The target is an AlpA family phage regulatory protein from Parasutterella: MPNVYAQLRAEQVADRLGISLSTFNRLIKTETSFPKPIKYSSRWVAWFELEVNDWILRKAAEQRGVEPEVLLSHLREIAPQSEQQSEQFNQIGAA

The starting design is a 65-residue minibinder: SERAEAEAIFIGILALPPAGAEGVEVEDIREVKRKIKKYEEEPIGKLVFRKLDRIERRLEEEEAQ

Here is the predicted structure of the unmutated complex.
Amino acid sequence: MPNVYAQLRAEQVADRLGISLSTFNRLIKTETSFPKPIKYSSRWVAWFELEVNDWILRKAAEQRGVEPEVLLSHLREIAPQSEQQSEQFNQIGAA
Amino acid sequence: SERAEAEAIFIGILALPPAGAEGVEVEDIREVKRKIKKYEEEPIGKLVFRKLDRIERRLEEEEAQ
Repeated sequence: MPNVYAQLRAEQVADRLGISLSTFNRLIKTETSFPKPIKYSSRWVAWFELEVNDWILRKAAEQRGVEPEVLLSHLREIAPQSEQQSEQFNQIGAA
Repeated sequence: SERAEAEAIFIGILALPPAGAEGVEVEDIREVKRKIKKYEEEPIGKLVFRKLDRIERRLEEEEAQ
């Protein structure tokens, strides 16, 4: 069963963002909106994957000048889930 | 706050998968236990410490190998 509370270490977060670990370390010093980590110990620091993904969505929405809820709604409309897979709204036929 | 930080640790520890805590050493577990010691007798603290003890024992056995 997938763990909805999956946790990422700094290197994994950097990979998710498509940047180097050094760039990530600089980003979190200046980007106050980035989710705070769980600091278990001096060496053991982790982020909830869901919080990282949520931050990514919010930044993408900000870049596009829309609210995160609007961007998420748009992504759901073009996704192959419920709306794109409905018989009345065949995504392949819309091209 | 100190309580909010502790609660994040509680949730994080309880959410760890069975093979979780990769790259974590015994001393890291002991450091966490010291950090949240004041909550050990709370209902959630008891659950967290039970899991931390399980992880600590596993890591100690791995070091003895």

The site lies in the target's loops: N3, Y5, Q7 and R9 near the N-terminus, the stretch from I38 to W44, and F48. It offers aromatic rings, small polar groups and positive charges, which the binder meets with its first two helices and the loop between them. All structures and outcomes here are computed predictions, plausible but untested by experiment.

Each mutant is compared with the template, the best design so far, and every swap is in the binder.

Would the binder bind better or worse after E31->R? In helix 2, E31 rests against target S41 and hydrogen-bonds to the backbone of S42.

Result: Neither, predicted binding is similar. The arginine puts positive charge near target R43, and binder E25 and D28 lose their salt bridges to it. Binder I9 gains contact with target K39, which may compensate. E31 stays.

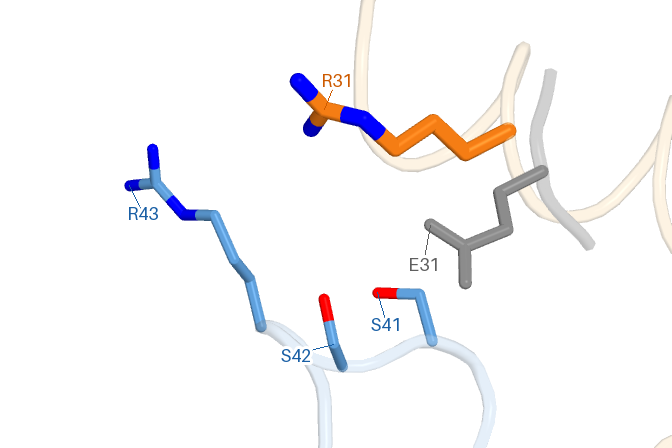
E31->R beside target S41, S42 and R43, with the old side chain gray, the new one orange and target residues blue. These views use one predicted model apiece and draw its polar contacts as dashes; the text counts only contacts that most of the models share.

If we introduce K35->L, should we expect an improvement? K35, in helix 2, hydrogen-bonds to the backbone of target K39.

Result: No, expect no meaningful change. Leucine cannot make that bond and only grazes target K39 and Y40, so the bond seems dispensable. The template is unchanged.

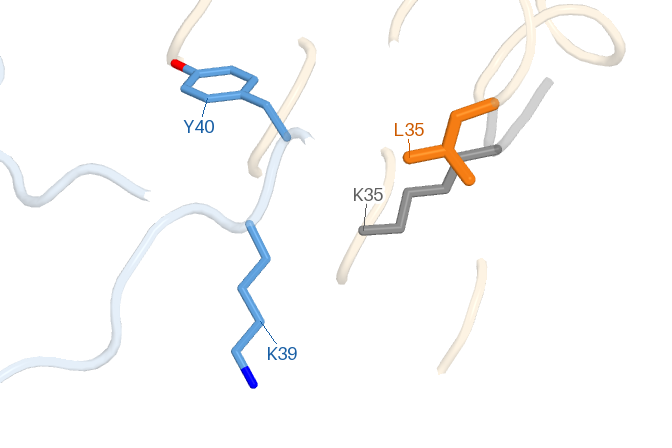
K35->L with target K39 and Y40.

Would V32->M bind better or worse than the template? V32 sits in helix 2, against the rings of target Y40 and W44.

Result: Worse, by prediction. The mutant has no reliable placement on the target, so its contacts can't be read. Methionine may be too long and flexible for this spot. Valine stays.

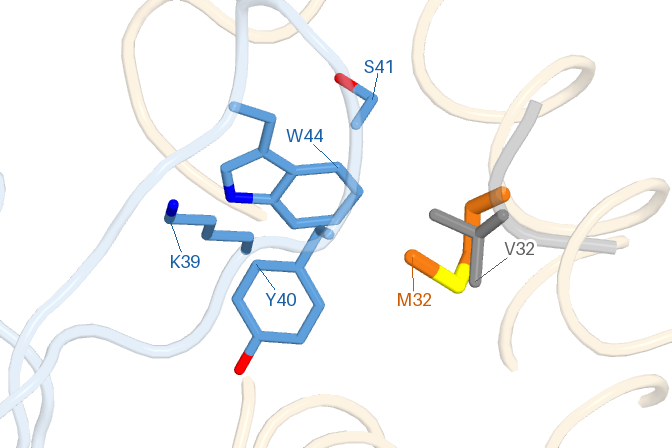
V32->M with target K39, Y40, S41 and W44.

Is the D28->E mutant a stronger binder? From helix 2, D28 hydrogen-bonds to target S41 and forms a salt bridge with R43.

Result: Yes, it is predicted to be stronger. Glutamate keeps those interactions, lies against target S41, R43 and W44, and reaches the R43 backbone with a hydrogen bond. Binder E31 also gains a bond to target S42. The extra carbon probably improves the fit in this template, and the swap is carried forward.

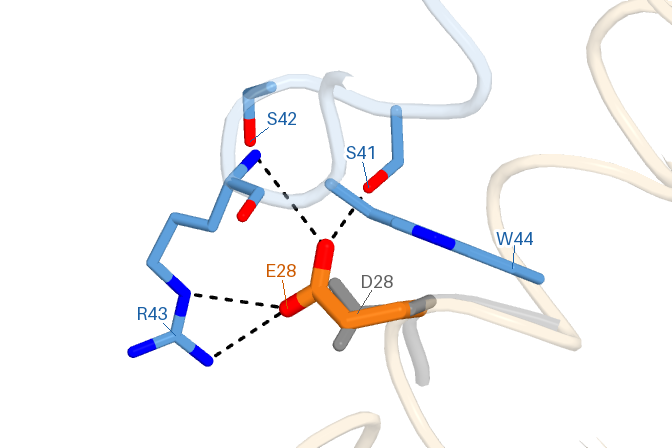
D28->E with target S41, S42, R43 and W44.

Would E5->D count as affinity maturation? E5, in helix 1, has no lasting contact with the target.

Result: No, predicted affinity stays flat. Aspartate keeps the charge and is equally uninvolved. A backbone hydrogen bond from binder E22 to target R9 disappears at no apparent cost. We keep E5.

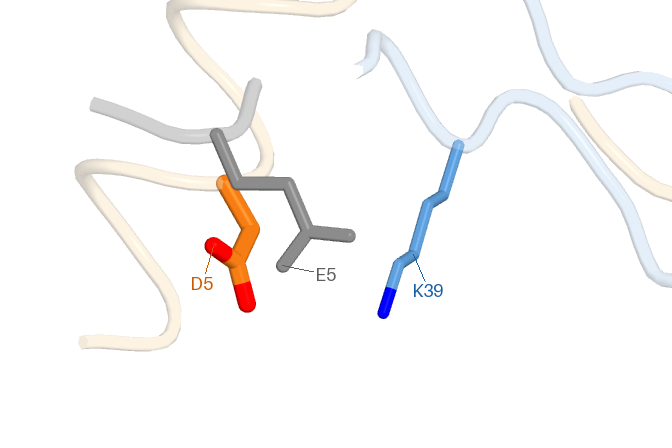
E5->D with target K39.

Does V24->P leave affinity intact? V24, in the loop after helix 1, leans on target W44.

Result: No, modelled affinity drops. Proline still touches W44, but binder A21 no longer does, and hydrogen bonds from binder E22 to target R9 and binder E28 to target S41 are lost. New salt bridges to the target's arginines don't make up for it. Proline's rigid backbone may reshape the loop, and V24 stays.

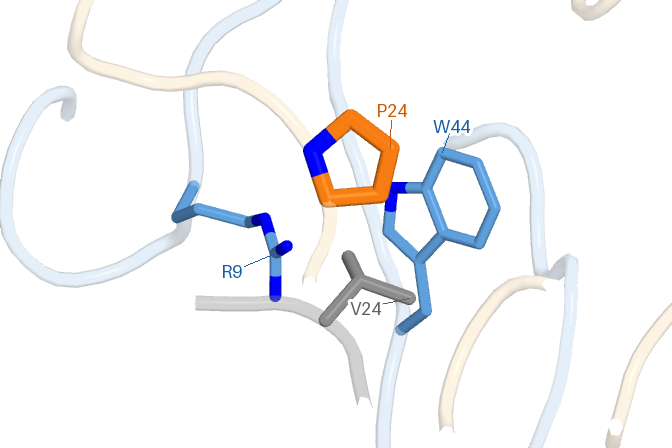
V24->P with target R9 and W44.

Would binding get better or worse after E28->M + V32->E? Binder E28 engages target S41, R43 and W44, while V32 touches Y40 and W44.

Result: Much worse, the model suggests. M28 still lies against R43 and W44 but offers no hydrogen bond or salt bridge, and E32 touches only Y40. Removing an acid beside arginine and placing one against an aromatic ring could both hurt, and their shares can't be separated. Neither swap is kept.

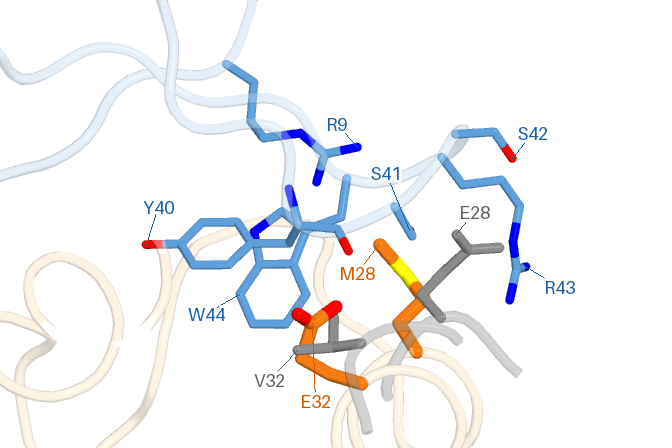
E28->M + V32->E with target R9, Y40, S41, S42, R43 and W44.

Should we expect E25->K to improve the binder? This loop glutamate paired with target R43 at the start, but makes no consistent contact in the current template.

Result: No, expect little change. Lysine doesn't engage the target either, which probably explains why reversing the charge is tolerated. E25 stays.

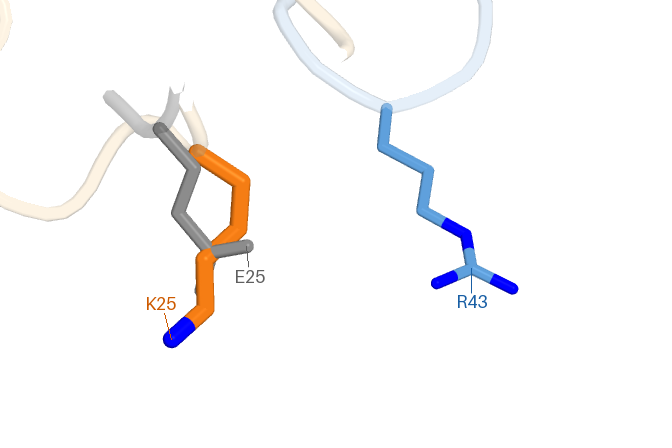
E25->K with target R43.

Would E31->T bind better or worse than the template? Binder E31 now touches target S41 and hydrogen-bonds to both the side chain and backbone of S42.

Result: Worse than the template, as computed. Threonine only brushes S41, and binder E28 loses its close fit against target S41 and W44 and its bond to the R43 backbone. Since arginine was tolerated earlier, length may matter more than charge here. We keep glutamate.

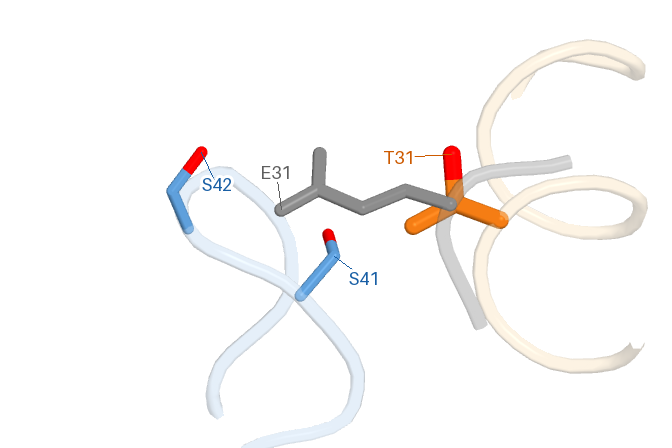
E31->T with target S41 and S42.

Is A8->L + L16->Y a stronger binder? A8, in helix 1, skims target I38, and the loop residue L16 rests on target W44.

Result: No, it is predicted to be weaker. L8 makes only glancing contact with target I38 and F48, as does Y16 with Q7 and W44, and binder A21 slips off W44. The added bulk seems to buy no packing, though either swap could be responsible. Both are discarded.

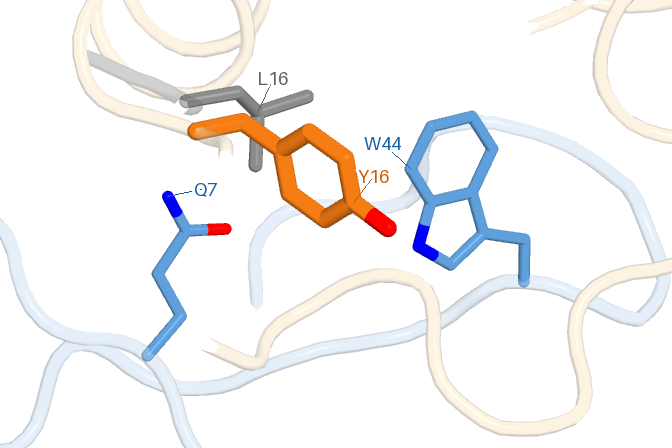
L16->Y with target Q7 and W44.

Would V32->L be an affinity-maturing change? Binder V32 still contacts target Y40 and W44.

Result: Yes, it matures predicted affinity. Leucine touches Y40 but gives up W44, so the contacts alone don't explain the gain. It may fit Y40 well because it is longer than valine, more compact than methionine and uncharged. L32 joins the template.

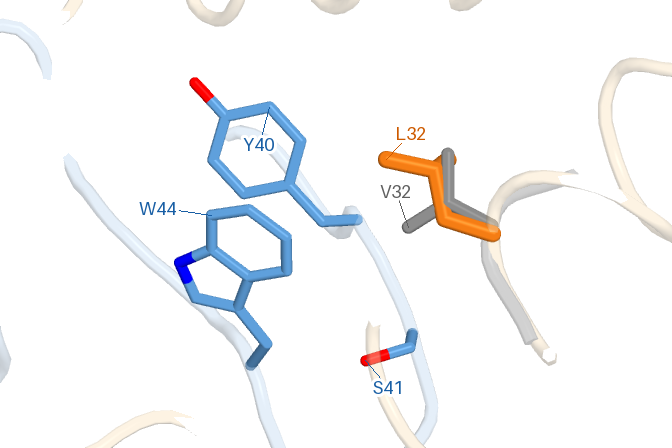
V32->L with target Y40, S41 and W44.

Does E41->K leave affinity intact? Binder E41 lies in the loop after helix 2 and has no regular partner on the target.

Result: Yes, affinity is expected to hold. Lysine also stays clear of the target, so charge here probably matters little. The template doesn't change.

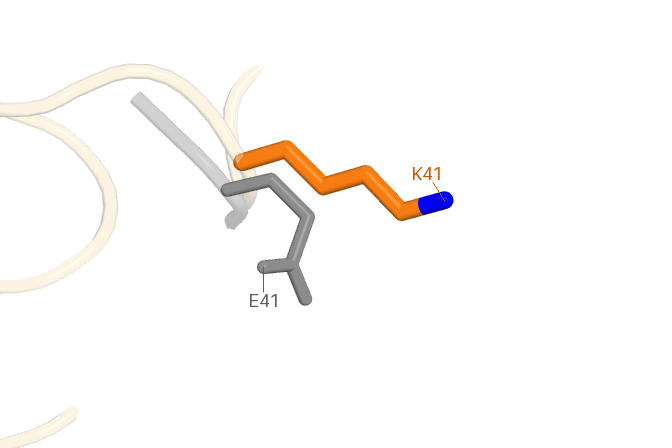
E41->K, with no target residue near enough to draw.

Would the binder do better or worse after E28->D + L47->E? In this template, E28 touches target S41, R43 and W44 and hydrogen-bonds to S41 and the R43 backbone, without a salt bridge. L47, in helix 3, has no persistent target contact.

Result: Better, according to the prediction. D28 keeps the S41 bond and the contact with R43 and W44, and both it and binder E25 form salt bridges with R43. Binder A15 gains a backbone hydrogen bond to target N3, while E47 stays off the interface. Aspartate may suit a template containing L32, but E47 could help indirectly, so neither gets sole credit. Both are carried forward.

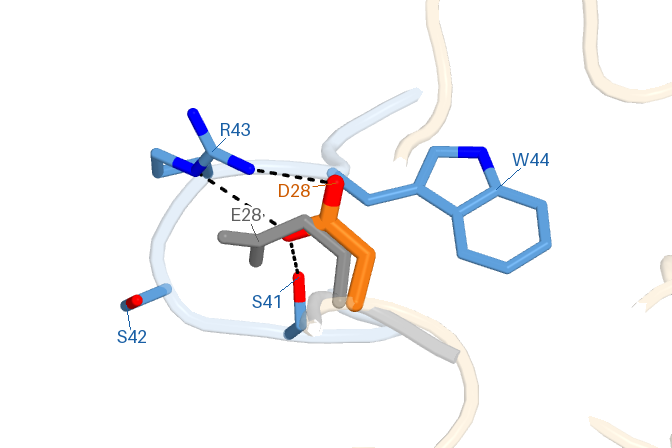
E28->D with target S41, S42, R43 and W44.

If we introduce L32->V, should we expect an improvement? Binder L32 lies against target Y40.

Result: No, expect a steep decline. Valine touches both Y40 and W44 again, while binder A15 loses its bond to target N3. As before, the fit against Y40 seems to matter more than touching both rings. Leucine stays.

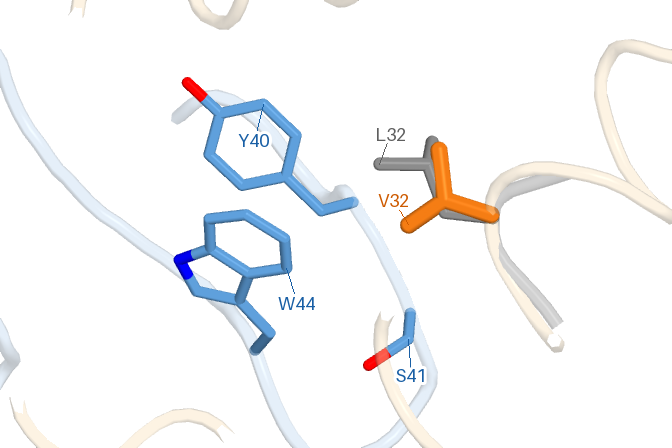
L32->V with target Y40, S41 and W44.

Would I9->Y bind better or worse than the template? I9, in helix 1, sits against target Y40.

Result: Worse, in the model. Tyrosine keeps that contact, adds target I38 and hydrogen-bonds to the K39 backbone, but binder I11 loses target F48. The larger ring may push helix 1 out of position. I9 stays.

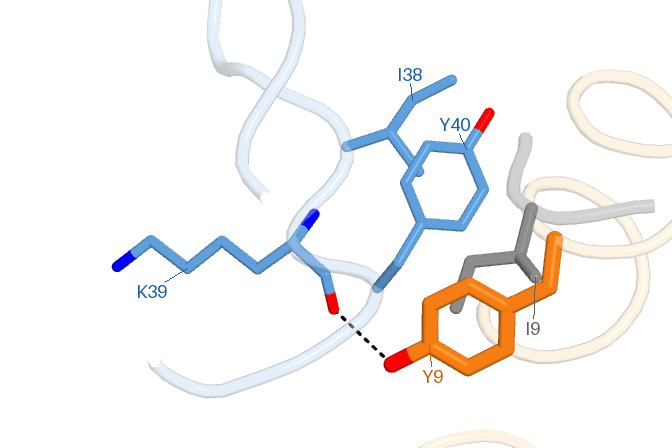
I9->Y with target I38, K39 and Y40.

Is the L16->I mutant a stronger binder? The loop's L16 rests on target W44.

Result: No, it is predicted to bind about as well. Isoleucine, similarly sized and hydrophobic, makes the same contact. We keep L16.

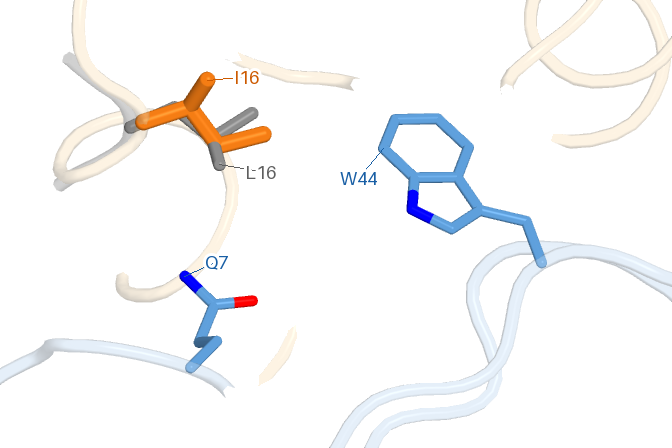
L16->I with target Q7 and W44.

The best design overall comes from the E28->D + L47->E mutant. With position 28 back at aspartate, it differs from the start only by V32->L + L47->E, yet it is predicted to bind far better, with a confidently modelled interface.

Its sequence is: SERAEAEAIFIGILALPPAGAEGVEVEDIRELKRKIKKYEEEPIGKEVFRKLDRIERRLEEEEAQ

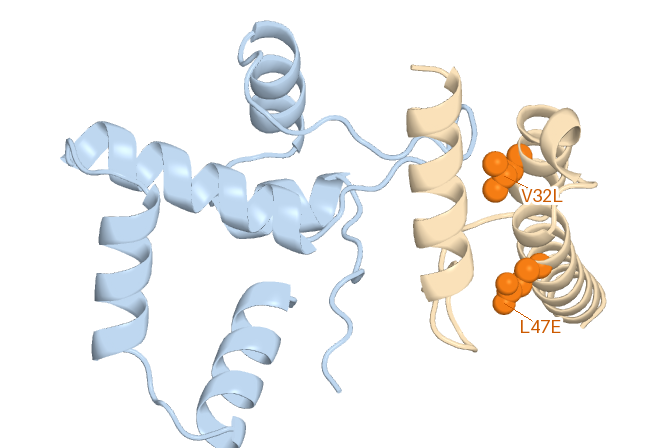
The final complex, with the target pale blue, the binder pale orange and side chains that differ from the start as orange spheres.

So what does this target want? The predictions favor aliphatic side chains around its aromatic rings. Binder I9, I13 and L32 cover target Y40, with leucine clearly preferred at 32. Binder I13, L16, A21, V24 and I29 surround target W44, and isoleucine also serves at 16. Binder I11 meets target Y5 and F48, while the backbones of binder G12 and A15 bond to target Q7 and N3.

For the target's polar S41 to R43 stretch, the predictions favor an acid at binder position 28, its best length perhaps depending on its neighbors, and a long side chain such as glutamate at 31. Binder positions 5, 25, 35 and 41 tolerate the swaps tried.

They disfavor valine or methionine at 32, proline at 24, threonine at 31 and tyrosine at 9, along with the pairs E28->M + V32->E and A8->L + L16->Y. An added contact is worth judging by what it displaces elsewhere in the interface.